# Side-chain changes in a nanobody against a Sigma 54 modulation protein

The site poses a problem of shape and hydrogen bonding: a helix face rich in alanine and glycine offers few side chains to grip, while the strand beside it exposes polar backbone groups. The target is the Sigma 54 modulation protein / S30EA ribosomal protein from Micromonosporaceae, possibly one domain of it, and the binder is a nanobody (VHH). All structures and outcomes here are computed rather than measured, and real binding may differ.

Target sequence: MTRMEQVISPQVHTHGEVEPGATAYAVGKLEAALHHAPAPVLRSSLTLDSSAPGDRVDANVNVNGVNLHVHAVGETLQEATDLMQERLRSRLRRIRRRPQQGPPAPPLGTDDHAALP

Starting binder: QVQLQESGGGLVQAGGSLRLSCTTSGFTSSIRIYSWFRQAPGEEREFVGAIERETGSTDYADSVKGRFTISRDNAKNTFYLQMNSLKTEDTAVYYCAAAVLIDRRGRLFRFYWGQGTQVTVSS

A model of the two together, with the target as the first chain:
Amino acid sequence: MTRMEQVISPQVHTHGEVEPGATAYAVGKLEAALHHAPAPVLRSSLTLDSSAPGDRVDANVNVNGVNLHVHAVGETLQEATDLMQERLRSRLRRIRRRPQQGPPAPPLGTDDHAALP
Amino acid sequence: QVQLQESGGGLVQAGGSLRLSCTTSGFTSSIRIYSWFRQAPGEEREFVGAIERETGSTDYADSVKGRFTISRDNAKNTFYLQMNSLKTEDTAVYYCAAAVLIDRRGRLFRFYWGQGTQVTVSS
């Protein structure tokens, strides 16, 4: 993919004092993870929060009708972003796995076992 | 809406320098953050650096710190990436991007992307 397909994507919310590099870094990491999504990404958003102890990043993504939410906390927004990306990649790999003929809604939600390949 | 167009890419020998430009147009007064990214073949797009439009405050990826410098000319709606001491590892398509403020409280941004320009560093 040589260019972002959409003129506007994703939306980024910030709370507290967020450095300009942190916002751009988080968008880049999110887009990199979504590049490998197993189905079309219909929407995405980030929330970067440095207003309380522990920097936090939340990603909310809809992949072909499946809503995913992952988050991470770090000493910096860049660290939290890296951890969020790992968790998002793990969730995306689980969507790729063919579900059993049973229910598709795992109750574990935010699995933090986001191992990078 | 904001449109971005990169220019200045090309072939350069290792150790050399290159300057990329990104011209912005449209509703440019709401831009708050200019940024550069790059993507090497087979790799993920990675953050290179950013500059806050109003203050000039900068931030860089560790891999380029000390070698790359971002600057802007607000009167021309243009920002730049000066790349010095280039290495073959810097070979990539370079993208510019802009974060545009879309709410009155200053907390919600949308990113707009350029088309990309190829930079090739030969040994």

Numbering is sequential along each chain and follows no antibody scheme. Residues belong to the binder unless marked as the target's. Each mutant is made from and compared with the template, the best design so far.

## Mutant 1

I33->W + R107->Q + L108->M scores below the template. In CDR1, I33 rests against target P20 and T23, whereas the bulkier tryptophan keeps only the proline contact. In CDR3, Q107 preserves the backbone hydrogen bond with target T14, but M108 loses target Q11 while retaining target H13. F111 also loses target T23. The poorer packing may outweigh the gains, which include a hydrogen bond from E44 to target Q85.

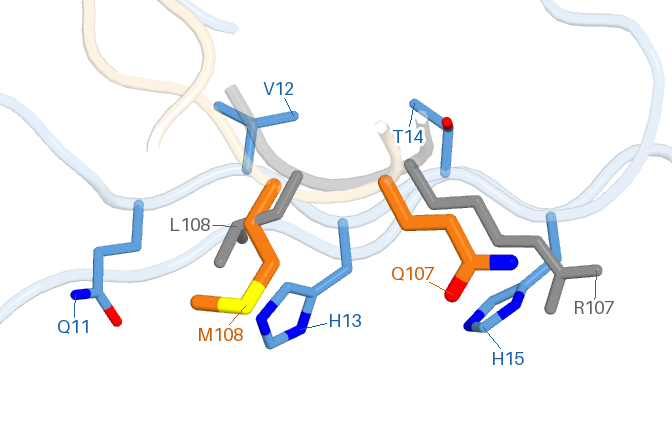
R107->Q + L108->M beside target Q11 to H15, with old side chains gray, new ones orange and target residues blue. Each close-up shows one of several predicted models, with close polar atoms joined by dashes; the text goes by what most predictions agree on, which may be fewer bonds.

## Mutant 2

S57->R + R107->G is predicted to be neutral, and the template stays. In CDR2, the longer R57 lies against target P20, which serine only grazes. G107 keeps the backbone hydrogen bond with target T14. That bond needs no side chain, which may explain why removing the arginine is tolerated.

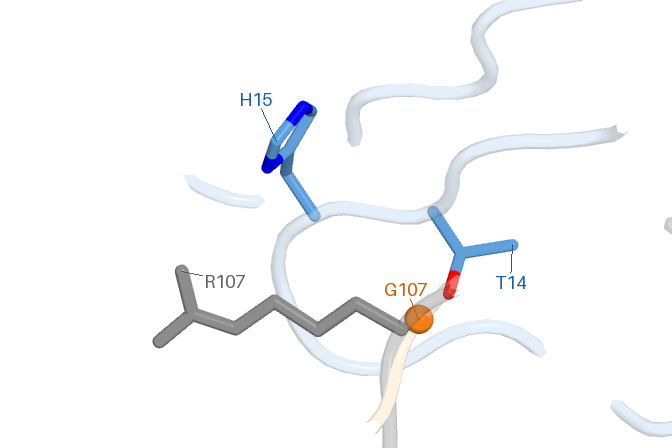
R107->G beside target T14 and H15.

## Mutant 3

For F109->S + R110->W + Y112->N, predicted binding is far weaker, and the binder cannot be placed reliably. In the template's CDR3, F109 pairs its backbone with target V12, R110 skims target S9 to Q11, and Y112 has no stable contact. Removing two aromatic side chains and adding one elsewhere could reshape the loop that presents this backbone.

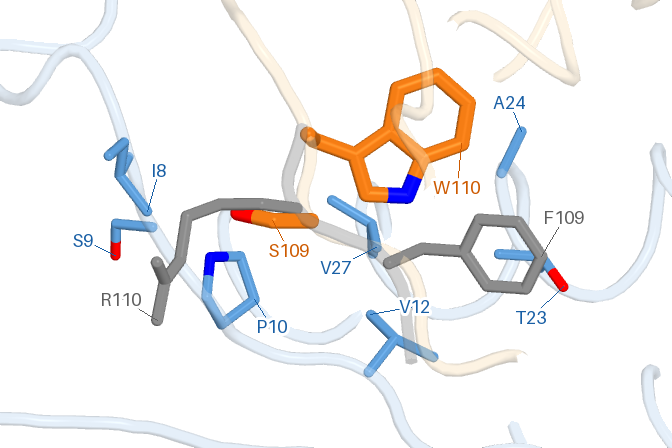
F109->S + R110->W overlaid on the template's pose, near target S9, P10, V12 and V27.

## Mutant 4

I33->P + S35->R, both in CDR1, is predicted to be strongly deleterious. No dependable complex emerges. Proline restricts the backbone where I33 meets target P20 and T23, and arginine puts a long, charged group where the small S35 just reaches target A24. Either could disrupt the close approach to the helix.

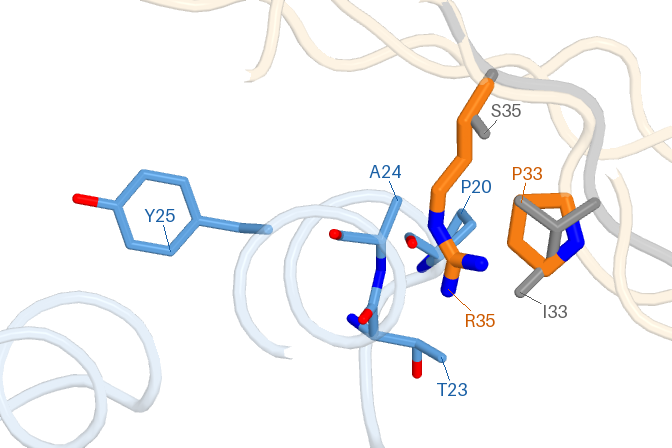
I33->P + S35->R overlaid on the template's pose, near target P20, T23, A24 and Y25.

## Mutant 5

S35->D + A50->V + Y112->D scores far below the template, with no clear binding mode. S35 and the CDR2 residue A50 both sit near target A24, and A50 also borders target P20 and G21. Burying a carboxylate or a branched side chain here may be costly, although an indirect effect of losing Y112 cannot be excluded.

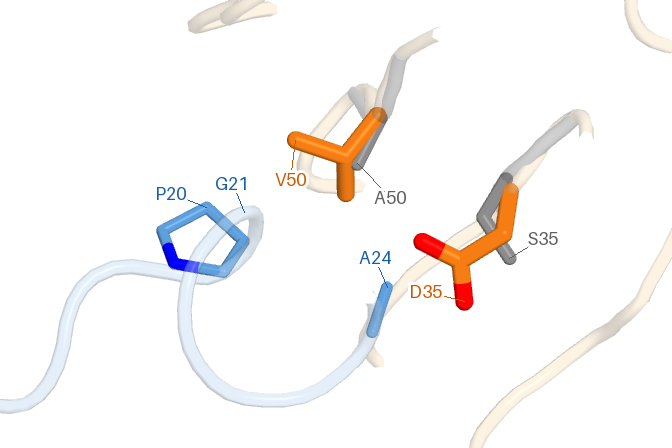
S35->D + A50->V overlaid on the template's pose, near target P20, G21 and A24.

## Mutant 6

With E52->N + F109->L + R110->E, predicted binding is much weaker. The changes remove a charge beside target P20, shrink the residue paired with target V12, and reverse a charge near target S9 to Q11. The mutant's placement is uncertain, so its contacts cannot show which change matters.

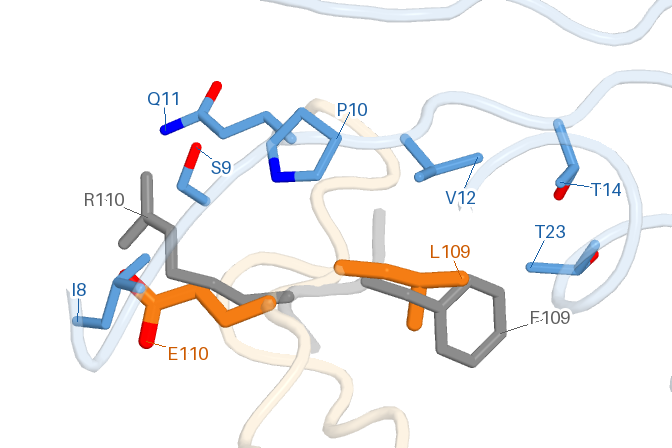
F109->L + R110->E overlaid on the template's pose, near target I8 to V12.

## Mutant 7

F111->V alone is predicted to be strongly deleterious and leaves the complex poorly defined. The F111 ring, in CDR3, covers target T23, A24 and V27 on the helix. Valine is also hydrophobic but is probably too short to span this patch.

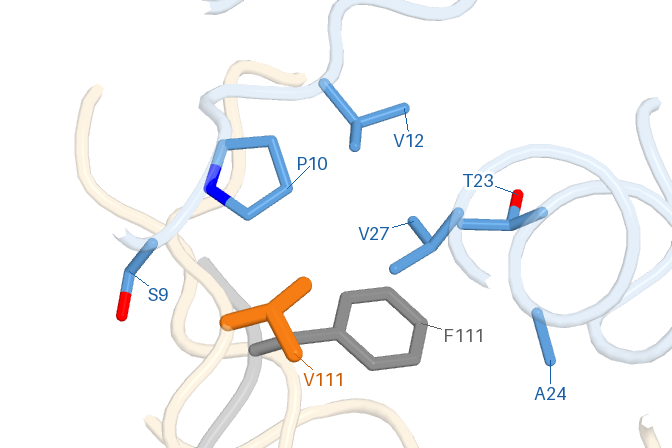
F111->V with target V12, T23, A24 and V27.

## Mutant 8

E52->D scores above the template and is carried forward. This CDR2 side chain loses one methylene, keeps its charge and still lies against target P20. A shorter, less flexible acid may fit more easily there, but the unchanged contact does not explain the gain.

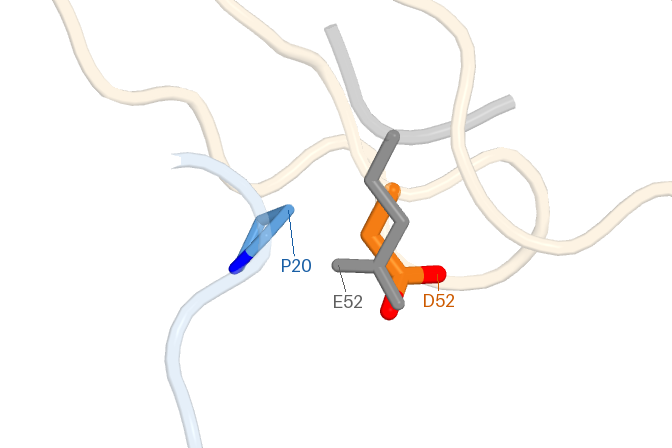
E52->D beside target P20.

## Mutant 9

I33->R + L108->Y + F109->N scores far below the new template and yields no trustworthy arrangement. The original residues all supply nonpolar contact: I33 with target P20 and T23, L108 with target H13, and F109 with target T14. More polar replacements may weaken this packing and unsettle the backbone bond from position 109 to target V12.

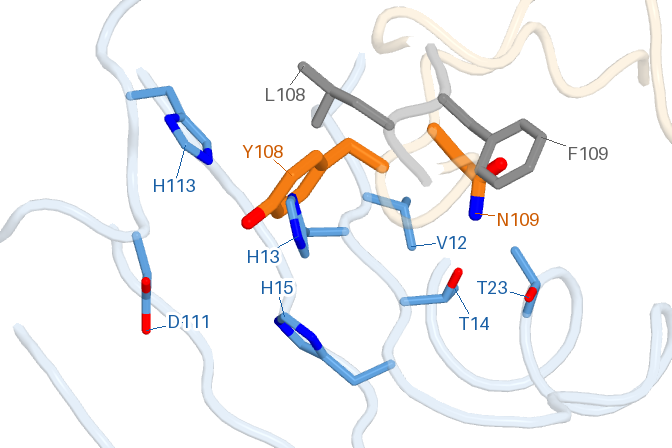
L108->Y + F109->N overlaid on the template's pose, near target V12 to H15.

## Mutant 10

F111->W makes predicted binding far weaker, and the binder's position becomes uncertain. In this template, F111 covers target T23, A24 and V27, and its backbone bonds to target S9. The larger indole probably overfills the space. Together with the valine result, this suggests a narrow size requirement.

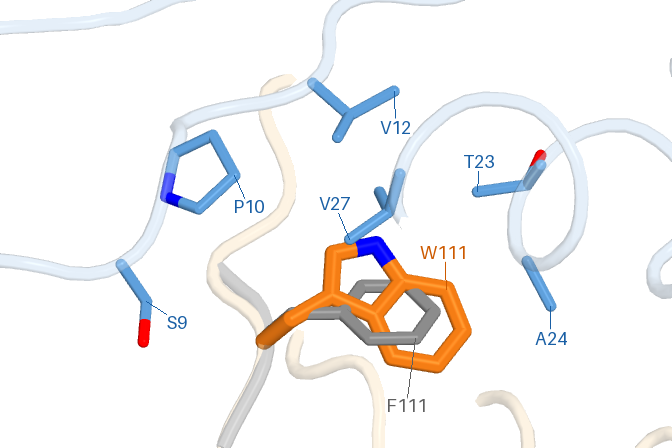
F111->W overlaid on the template's pose, near target S9, T23, A24 and V27.

## Mutant 11

G106->T + F109->L + R110->Q is predicted to be beneficial, and all three CDR3 changes enter the template. T106 brushes target H13, where glycine has no stable contact. L109 gives up packing against target T14 but keeps the backbone bond with target V12. Q110 trades arginine's contact with target Q11 for a hydrogen bond to the backbone of target S9. Meanwhile, L108 gains target Q11, and R107 loses its backbone bond with target T14.

The loop may now fit better along the strand, though no single change can be credited. F109->L also occurs in mutant 6, so that loss probably depends on the accompanying residues.

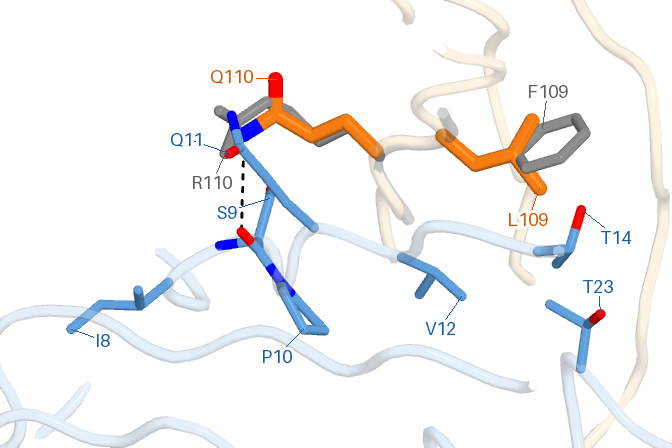
F109->L + R110->Q beside target I8 to V12 and T14.

## Mutant 12

Predicted binding is stronger with S30->R + E54->R, and both changes are kept. Neither position, in CDR1 and CDR2 respectively, holds a stable target contact before or after, although framework W113 now meets target V27. The added positive charge might complement acidic target residues at a distance, but direct contacts at the changed positions offer no explanation.

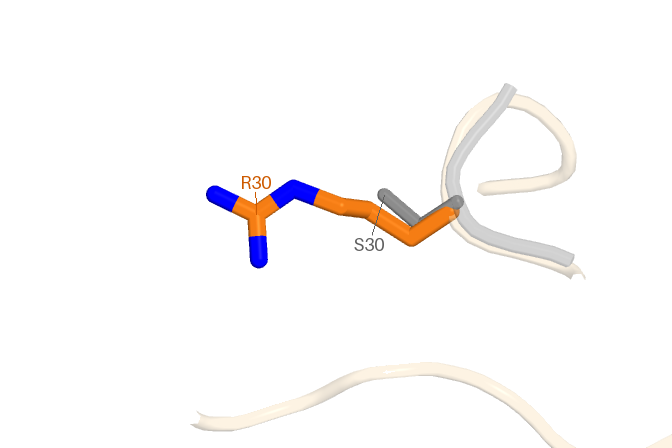
S30->R, with no target residue close enough to be drawn.

## Mutant 13

D52->N + R107->G + L109->F scores far below the template. Locally, little looks worse: N52 contacts target P20 more fully, G107 restores the backbone bond with target T14, and F109 keeps the one with target V12. Further along, however, Q110 loses the hydrogen bonds it makes to target P10 and Q11 in this template, and F111 loses its backbone pairing with target P10. A new bond from W113 to target S9 apparently does not compensate for these losses.

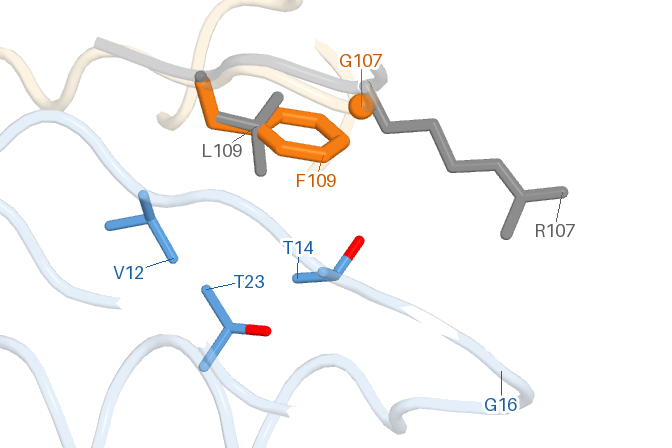
R107->G + L109->F beside target V12, T14, G16 and T23.

## Mutant 14

I33->Q + D52->M + D59->S is predicted to be highly deleterious. Q33 replaces nonpolar packing with hydrogen bonds to target T23 and the backbone of target G21. M52 settles against target P20, and position 59 in CDR2 moves its contact from target G21 to that proline, also bonding to its backbone.

As in mutant 13, W113 gains a bond to target S9 while Q110 and F111 lose theirs to target P10. New hydrogen bonds must repay the cost of displacing water, and these may not offset the disturbed CDR3 pairing.

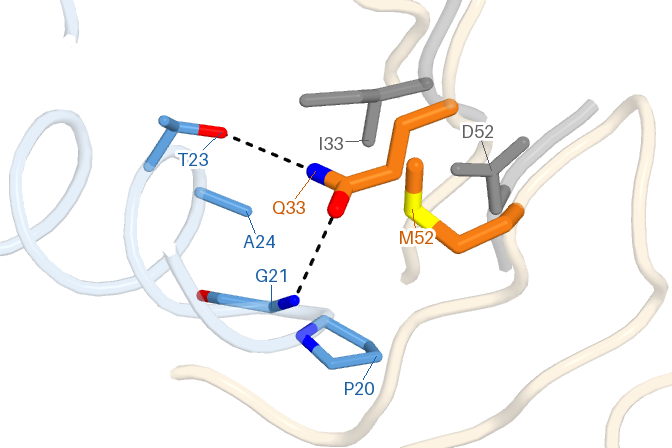
I33->Q + D52->M beside target P20, G21, T23 and A24.

## Mutant 15

L109->M + F111->K gives far weaker predicted binding, without a well-defined complex. Methionine could in principle keep the backbone bond with target V12. Lysine, however, replaces the ring over target T23, A24 and V27 with a flexible, charged chain. Given the single changes at position 111, it is the likelier cause.

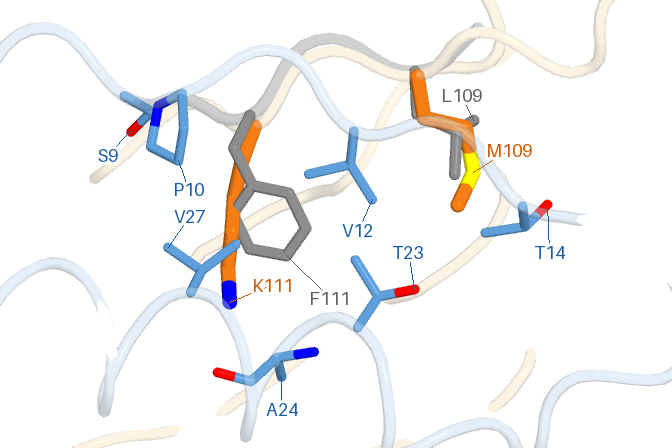
L109->M + F111->K with target V12, T23, A24 and V27.

## Mutant 16

T106->Y + R107->V + F111->W scores far below the template. Positions 106 and 107 remain in only glancing contact with the target strand. W111 still covers target T23, A24 and V27, but the binder shifts, and the backbone at 111 bonds to target S9 instead of target P10. Q110 loses its bonds to target P10 and Q11, and W113 leaves target V27. Consistent with mutant 10, the larger ring may displace the loop.

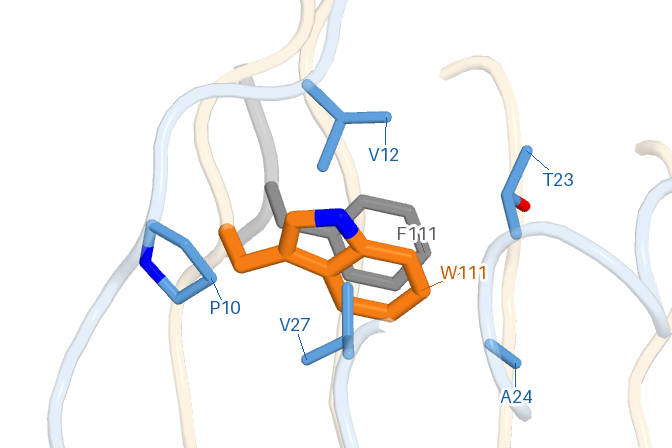
F111->W beside target P10, V12, T23, A24 and V27.

## What the target wants from a binder

The best design is mutant 12, which scores far above the start and has a confidently predicted interface. It carries S30->R + E52->D + E54->R + G106->T + F109->L + R110->Q.

Final binder: QVQLQESGGGLVQAGGSLRLSCTTSGFTSRIRIYSWFRQAPGEEREFVGAIDRRTGSTDYADSVKGRFTISRDNAKNTFYLQMNSLKTEDTAVYYCAAAVLIDRRTRLLQFYWGQGTQVTVSS

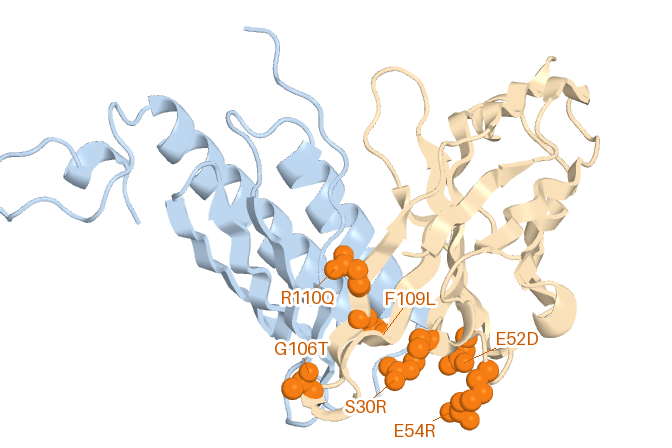
The final complex, with the target pale blue, the binder pale orange and side chains that differ from the start as orange spheres.

On the helix, the predictions favor closely fitted nonpolar cover. The clearest preference is phenylalanine at 111, over target T23, A24 and V27. I33 covers target P20 and T23, while framework F37, F47 and W113 extend the packing across target G21 to G28. E44 adds a salt bridge with target R89. Beside target P20, aspartate is preferred to glutamate at 52.

Along the strand and its preceding loop, the predictions favor backbone pairing of L109 with target V12 and F111 with target P10. Hydrophobic L108 and the neutral amide of Q110 support this arrangement. T106, L109, Q110 and the noncontacting R30 and R54 are favored only as parts of combinations.

The predictions disfavor valine or tryptophan at 111 and, less certainly, lysine there, charge at 35 and replacement of I33. They also disfavor combinations that add contacts elsewhere while sacrificing the CDR3 hydrogen bonds to target P10.